Engineer: The target is acyl-coenzyme A thioesterase THEM4 from Gammaproteobacteria: MAAATSPYDPGSQEATYWQARQRLASATRALNEKLVSTDIDPELAAALTEKIEGLAAELSQAQQVTGLVDMAKRGQRGTIDDVMGELVSVGGRSHPCSPELLWQEEPNRIIGTVTFGQAFEGPPGHVHGGWVAGVLDHLMGMTHVRTGHPGMTGGLSVRYLKPTPLNQRIEVSAQATELDDKRTEVKAEMRFGETTTATAEAIFVRVDREKFGFETP

The starting nanobody, numbered sequentially, is: QVQLVESGGGSVQAGGSLRLSCAASGSDLIFYIFGWFRQAPGKEREGVAALVAQSGITYYANSVKGRFTVSLDNAKNTVYLQMNSLKPEDTALYYCAAKRIGWFQNGPPEDYRYWGQGTQVTVSA

In silico complex, binder last:
């Protein structure tokens, strides 16, 4: 069973901040789920539109942020890696558009769980293949960076073996294997129970990224 | 979650050697990157060397490549910085720092969450 791991020290300012943002993201995800799972008539849709537009207008009055690096520079937000763990579009704990991915680290391997609601439906009753691929891609990226080898994806292959069902606990895993001194292979799978619904593989090619030495990217 | 204590600083003549130690304590240290940073008077803190605990991969600033070596003793949870062929410009307060492995394998001081209090290295001409 994958357990959520907090990167923050208990009681720290960044822990408090991101817990609040995670609750906001959770509330927003619940709204999105209801929007696609409710038979909304036009009068109700119009009323909800005004309320949502009002919320967006309120946010426009607050201080704006132009990306993850800018967010990290605000102080009390943790490091750039903390901000990325919260706000990347797939896997971000505080990202309102992301399915909630819970994961656990092991050397060269990550295991996790995700549940996709109707907001992620593609084939009727099942998860859209793009979301399947996105979750696998994100998990593989996380697994690759934990090898400590800097590198870029040379390609991504995803095979869809069976439909992944909505509203079920889905298990995901990725494992890295070094092929040689320049290449790392990462393989991932998505499973419902004992059934593998999708697999993915990628080759990461090590690069010498001099501009990422000890300076801000 | 991680505590770092440096030792081994001191004074040495140019051309000499010193070895700095950084005793690390905490949980899940295998998932960390350990960095050495330095700050000379009137200058900003700069990266010197880094080591990824899990893989052993190392990074070095161009100014110290070939002269400095970073290493890790897993049994003692201690990170070392071996400094050879020291120059007066290496004079600085040296810090050990740690960050959890993330999207960047090394990076500026802002990426590192945990810091030691520093140990002084003075290289006389």
């Amino acid at each position: 069973m994958a357990a959520a791991t907090s990167p923050y020290d208990p009681g720290s300012q960044e822990a408090t901040y991101w817990q609040a943002r995670q609750r906001l993201a959770s509330a927003t995800r619940a709204l999105n789920e209801k929007l696609v799972s409710t038979d909304i008539d036009p009068e109700l849709a119009a009323a909800l539109t005004e309320k949502i537009e009002g919320l967006a207008a309120e946010l426009s009055q607050a201080q704006q942020v132009t990306g993850l690096v800018d967010m990290a520079k605000r102080g009390q937000r943790g490091t750039i890696d903390d901000v990325m763990g919260e706000l990347v579009s797939v896997g971000g704990r505080s990202h309102p558009c992301s399915p909630e991915l819970l994961w656990q680290e092991e050397p060269n391997r990550i295991i996790g769980t995700v549940t996709f609601g109707q907001a992620f439906e593609g084939p009727p009753g099942h998860v859209h293949g793009g979301w399947v691929a996105g979750v696998l891609d994100h998990l593989m990226g996380m697994t690759h960076v934990r090898t400590g080898h800097p590198g870029m994806t040379g390609g991504l292959s995803v095979r869809y073996l069976k439909p992944t069902p909505l509203n079920q606990r889905i298990e995901v895993s990725a494992q890295a294997t070094e092929l040689d001194d320049k290449r790392t292979e990462v393989k991932a799978e998505m499973r419902f129970g004992e059934t593998t619904t999708a697999t993915a593989e990628a080759i990461f090619v090590r690069v010498d990224r001099e501009k990422f030495g000890f300076e801000t990217p | 979650q991680v505590q770092l204590v440096e030792s081994g600083g001191g004074s040495v003549q140019a051309g000499g050697s010193l070895r700095l130690s950084c005793a690390a304590s905490g949980s899940d240290l295998i998932f960390y990157i350990f960095g050495w940073f330095r700050q000379a008077p009137g200058k900003e803190r700069e990266g010197v060397a880094a080591l990824v605990a899990q893989s052993g991969i190392t990074y070095y600033a161009n100014s110290v490549k070939g002269r400095f070596t970073v290493s890790l003793d897993n049994a003692k949870n201690t990170v070392y910085l071996q400094m050879n062929s020291l120059k007066p410009e290496d004079t600085a307060l040296y810090y050990c720092a740690a960050k959890r492995i993330g999207w960047f394998q090394n990076g500026p001081p802002e990426d590192y969450r945990y810091w030691g209090q520093g140990t002084q290295v003075t290289v006389s001409a």

Analyst: All structures and binding changes here are computed predictions, not laboratory measurements.

Engineer: The first mutant is F31Y+R113H. Binder Phe31, in CDR1, rests against target Glu105, Glu106 and Pro107. Binder Arg113, in CDR3, salt-bridges target Asp82 and hydrogen-bonds to Pro7's backbone. Is the mutant predicted to be tighter or looser?

Analyst: Neither; predicted affinity roughly matches the start, which remains the incumbent. Tyr31 hydrogen-bonds to target Arg146 and Pro107's backbone, while His113 only contacts target Thr79. The new bonds may offset the lost ones.

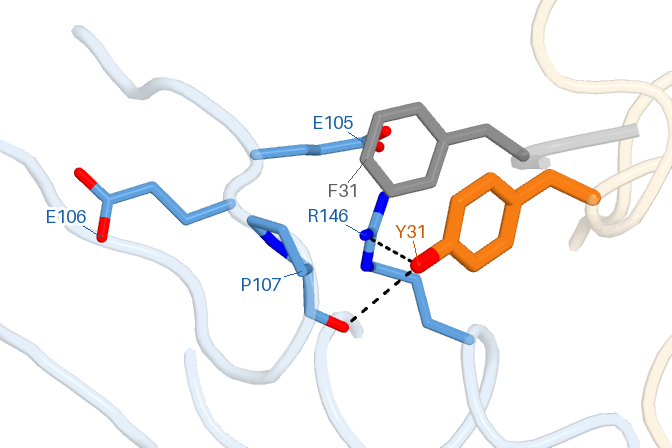
F31Y beside target Glu105, Glu106, Pro107 and Arg146, with the old side chain gray, the new orange and the target blue. These views use one predicted model apiece and draw its polar contacts as dashes; only those that persist from model to model count as bonds in the text.

Engineer: Binder Gly107, in CDR3, grazes target Gly213, Phe214 and Glu215. Would G107K mature affinity?

Analyst: No, it erodes predicted affinity and is dropped. The mutant cannot be placed reliably, so crowding by the long lysine is only a guess.

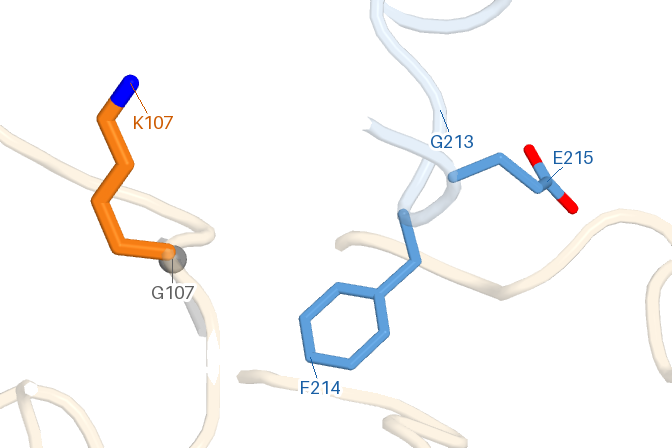
G107K beside target Gly213, Phe214 and Glu215.

Engineer: Following G107S at that same glycine, how does binding compare with the incumbent's?

Analyst: It is predicted to be comparable, so glycine stays. Ser107 brushes target Phe214, while binder Phe104 and Pro108 lose contacts with the target's C-terminal loop. A small side chain seems tolerable.

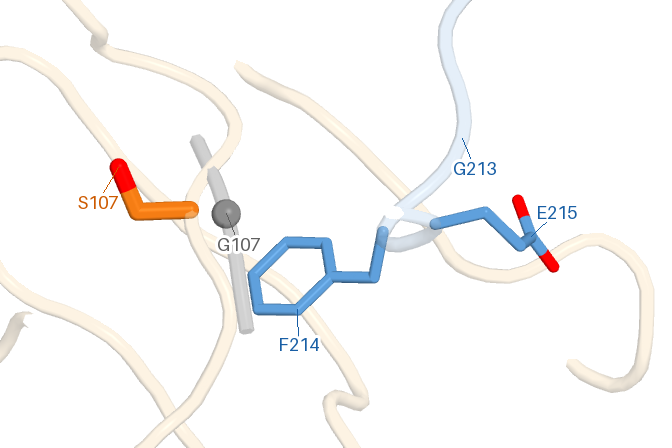
G107S beside target Gly213, Phe214 and Glu215.

Engineer: Binder Tyr59, in CDR2, skims target Gly148, Pro150 and Phe214. Binder Phe104, in CDR3, lies against target Ile80, Met84 and Pro217. What happens with Y59F+F104H?

Analyst: Predicted binding goes down, and the incumbent stands. No dependable structure emerges. Polar histidine may suit that hydrophobic patch poorly, but neither edit is isolated.

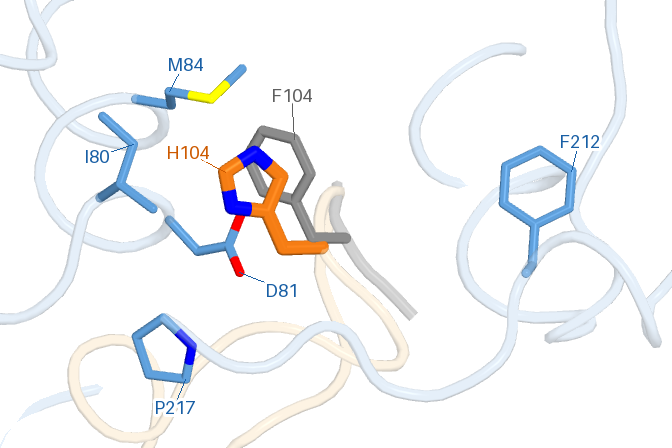
F104H beside target Ile80, Met84 and Pro217.

Engineer: Binder Gln105, in CDR3, hydrogen-bonds to target Val145's backbone and contacts Gly148 and Pro150. Binder Phe31 still meets target Glu105 through Pro107. Is F31S+Q105F likely to strengthen binding?

Analyst: Yes, the prediction improves, making this the incumbent. Phe105 covers target Gly148, His149 and Pro150, while Ser31 scarcely reaches target Arg146. An aromatic face against that loop plausibly outweighs the lost contacts, though either edit could contribute.

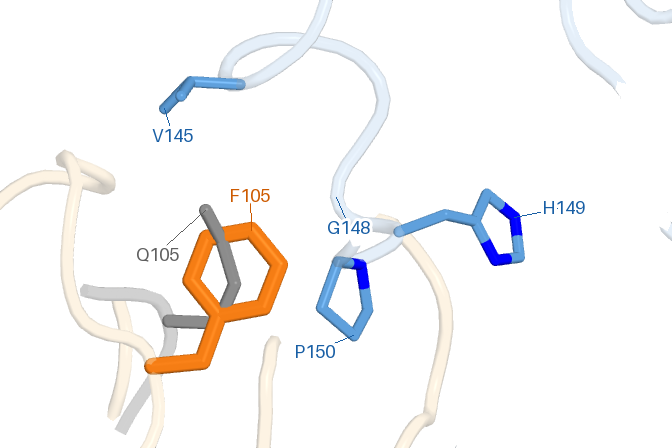
Q105F beside target Val145, Gly148, His149 and Pro150.

Engineer: Binder Ser31 grazes target Arg146, and binder Gly102, in CDR3, grazes target Asp81 and Val145. Is S31I+G102S tighter or looser than the incumbent?

Analyst: Far looser, by prediction, so it is discarded. Without a trustworthy pose, contacts cannot explain why.

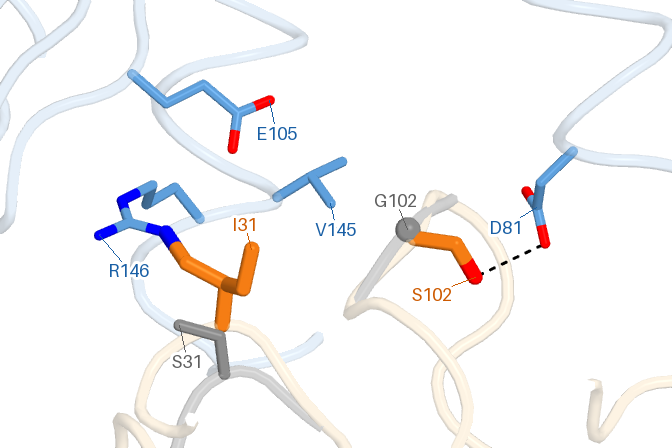
S31I+G102S with target Asp81, Glu105, Val145 and Arg146.

Engineer: Binder Val52, in CDR2, contacts target Gly148, and binder Phe105 covers target Gly148 through Pro150. Would V52L+F105Y count as affinity-maturing?

Analyst: No, it sharply erodes predicted affinity, and the incumbent stays. The binding geometry is uncertain. Both edits add bulk against the same loop, which may lack room.

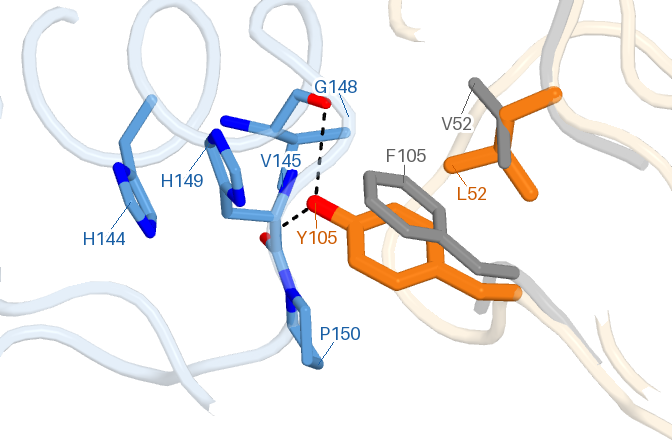
V52L+F105Y beside target Gly148, His149 and Pro150.

Engineer: In CDR3, binder Lys99 salt-bridges target Asp81, while binder Arg113 holds target Asp82 and Pro7. How does K99L+R113K compare with the incumbent?

Analyst: It is predicted to bind far worse, gives no reliable pose and is dropped. Leucine cannot form a salt bridge, and lysine lacks arginine's branched hydrogen-bonding group, so either could loosen the hold on these aspartates.

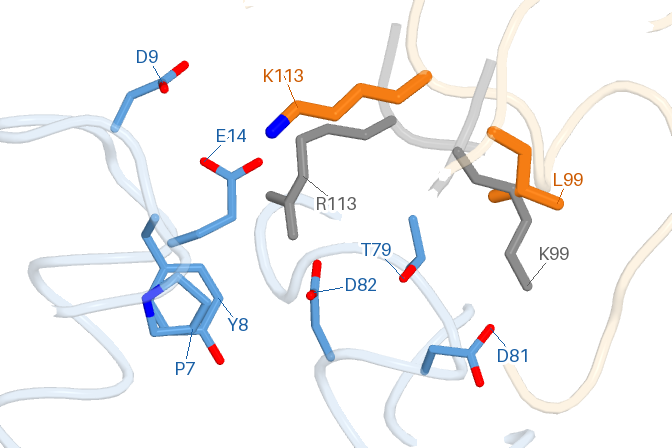
K99L+R113K with target Pro7, Asp81 and Asp82.

Engineer: What happens with G102S alone, at the binder glycine near target Asp81 and Val145?

Analyst: Modelled binding goes down, so glycine remains. Ser102 hydrogen-bonds to target Asp81, but binder Pro108 and Glu110 lose contacts with target Ile80. Glycine may permit a CDR3 shape worth more than the added bond. The steeper fall with S31I+G102S suggests isoleucine also cost something.

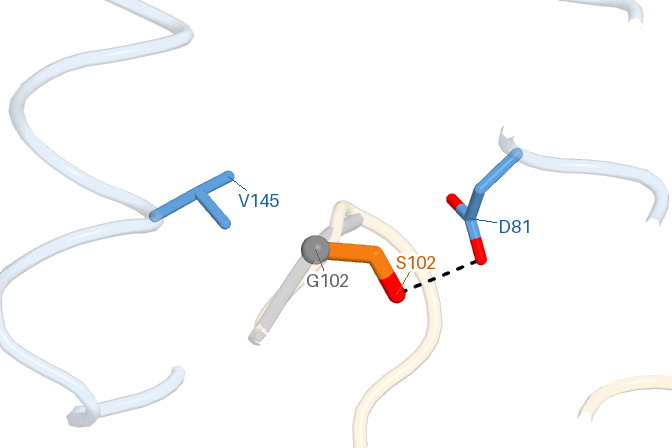
G102S beside target Asp81 and Val145.

Engineer: In CDR3, binder Ile101 contacts target Val145 and Arg146. Binder Asp111 touches target Ile80 and bonds to Asp81's backbone, close to its negative charge. Is I101L+D111N likely to strengthen binding?

Analyst: Yes, as predicted here, and both edits carry forward. Leu101 keeps isoleucine's contacts, reaches target Gly148 and makes a backbone hydrogen bond to Arg146. Asn111 only brushes target Thr79 and Ile80. Better fit, reduced repulsion or both could be responsible.

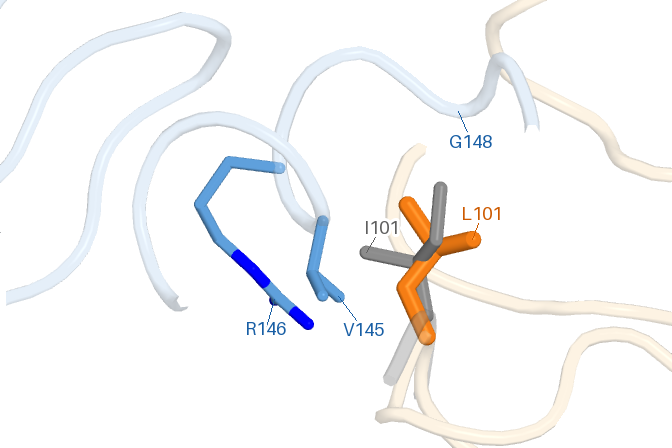
I101L beside target Val145, Arg146 and Gly148.

Engineer: Binder Gln54, in CDR2, lightly touches target Pro107, Asn108, Arg146 and Thr147. Is Q54R tighter or looser?

Analyst: Neither; computed affinity is about level, so glutamine stays. Arg54 leans on target Pro107 and Thr147 and bonds to Arg146's backbone, but repulsion between the arginines may cancel the benefit.

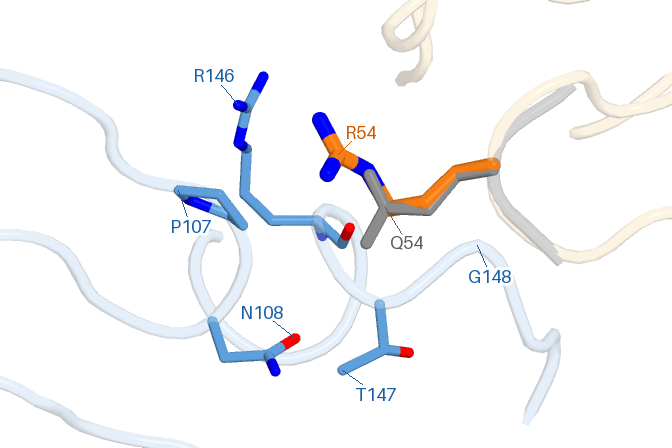
Q54R beside target Pro107, Asn108, Arg146 and Thr147.

Engineer: Binder Tyr59 now just skims target Pro150 and Phe214. Would Y59W mature affinity?

Analyst: Yes, it matures predicted affinity and becomes the incumbent. Trp59 spreads across target Pro150, Arg209, Phe212, Gly213 and Phe214, hydrogen-bonding to the backbones of Arg209 and Phe212. Binder Ile57 and Thr58 also engage target Arg209. The larger ring appears to span a gap that tyrosine leaves open.

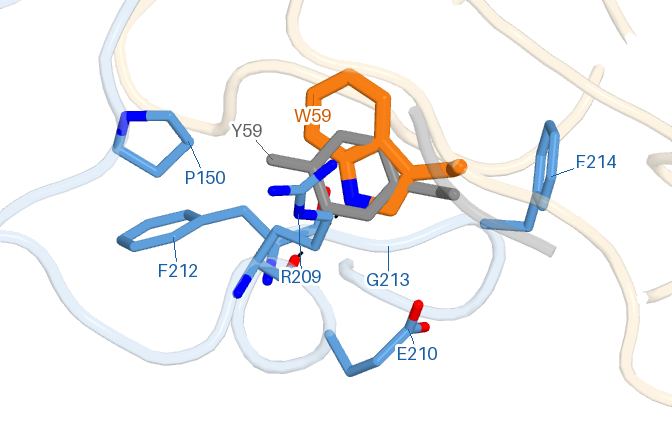
Y59W beside target Pro150, Arg209, Phe212 and Phe214.

Engineer: W59Y+N106L replaces that tryptophan along with binder Asn106, in CDR3, which contacts target Gly213 and Phe214 and shares a backbone hydrogen bond with Phe212. How does it compare?

Analyst: It is predicted to bind worse than the incumbent and is set aside. Tyr59 retains only target Arg209 and Phe212, while Leu106 contacts target Phe212 and Gly213 without the backbone bond. Losing tryptophan probably hurts; leucine's own effect is unresolved.

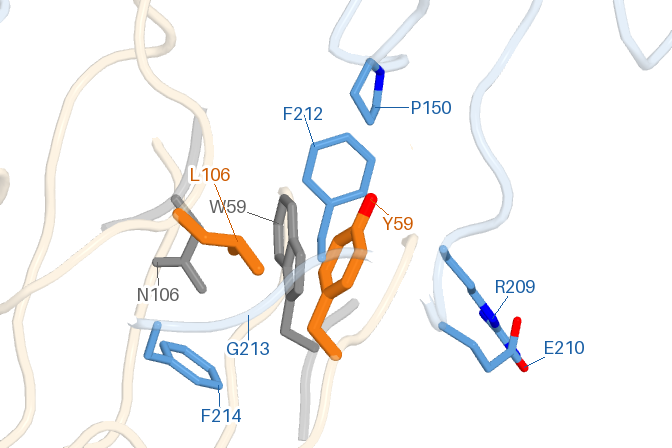
W59Y+N106L beside target Pro150, Arg209, Phe212, Gly213 and Phe214.

Engineer: In CDR3, binder Arg100 salt-bridges target Glu105 but sits near target Arg146. Binder Tyr114 rests on and hydrogen-bonds to target Asp9. What happens with R100H+Y114E?

Analyst: Binding is expected to go down, so neither edit is kept. His100 hardly reaches target Glu105, and Glu114 puts negative charge beside target Asp9. Both the lost bonds and the new repulsion could contribute.

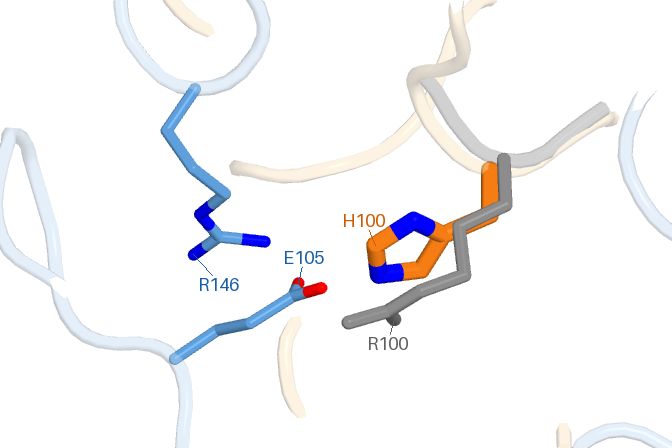
R100H beside target Glu105 and Arg146.

Engineer: Which design is best overall?

Analyst: The one carrying F31S+Y59W+I101L+Q105F+D111N. It is predicted to bind far better than the start, with moderate confidence in its interface: QVQLVESGGGSVQAGGSLRLSCAASGSDLISYIFGWFRQAPGKEREGVAALVAQSGITWYANSVKGRFTVSLDNAKNTVYLQMNSLKPEDTALYYCAAKRLGWFFNGPPENYRYWGQGTQVTVSA

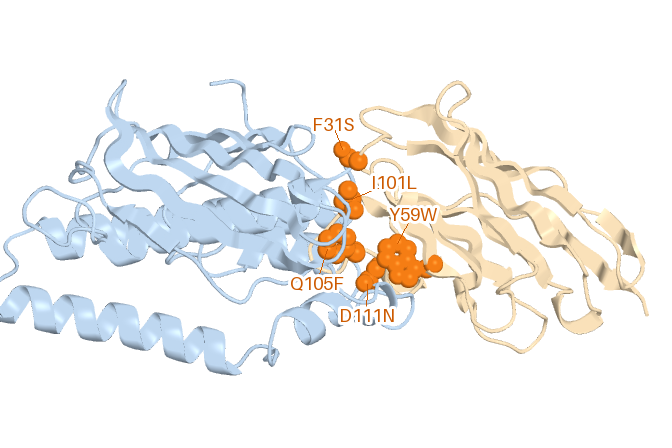
The final complex, with the target pale blue, the binder pale orange and side chains that differ from the start as orange spheres.

Engineer: What does this target want from a binder?

Analyst: The predictions favor a hydrophobic, largely aromatic center. Binder Trp59, the clearest single gain, links target Pro150 to the C-terminal region. Binder Leu101 and Phe105 cover the surface around target Val145 and Gly148. Binder Phe104 and the unvaried Trp103 lie against the helical surface around target Met84.

Around that center, they favor partners for the target's acids: binder Lys99, Arg100 and Arg113 for target Asp81, Glu105 and Asp82 respectively, and binder Tyr114 for target Asp9. Neutral asparagine appears to suit binder position 111. This evidence all comes from paired edits.

They also favor glycine at binder position 102 and a small residue at 107. They suggest avoiding extra bulk at binder positions 52 and 105 together, giving up salt bridges, and placing acidic side chains beside the target's aspartates.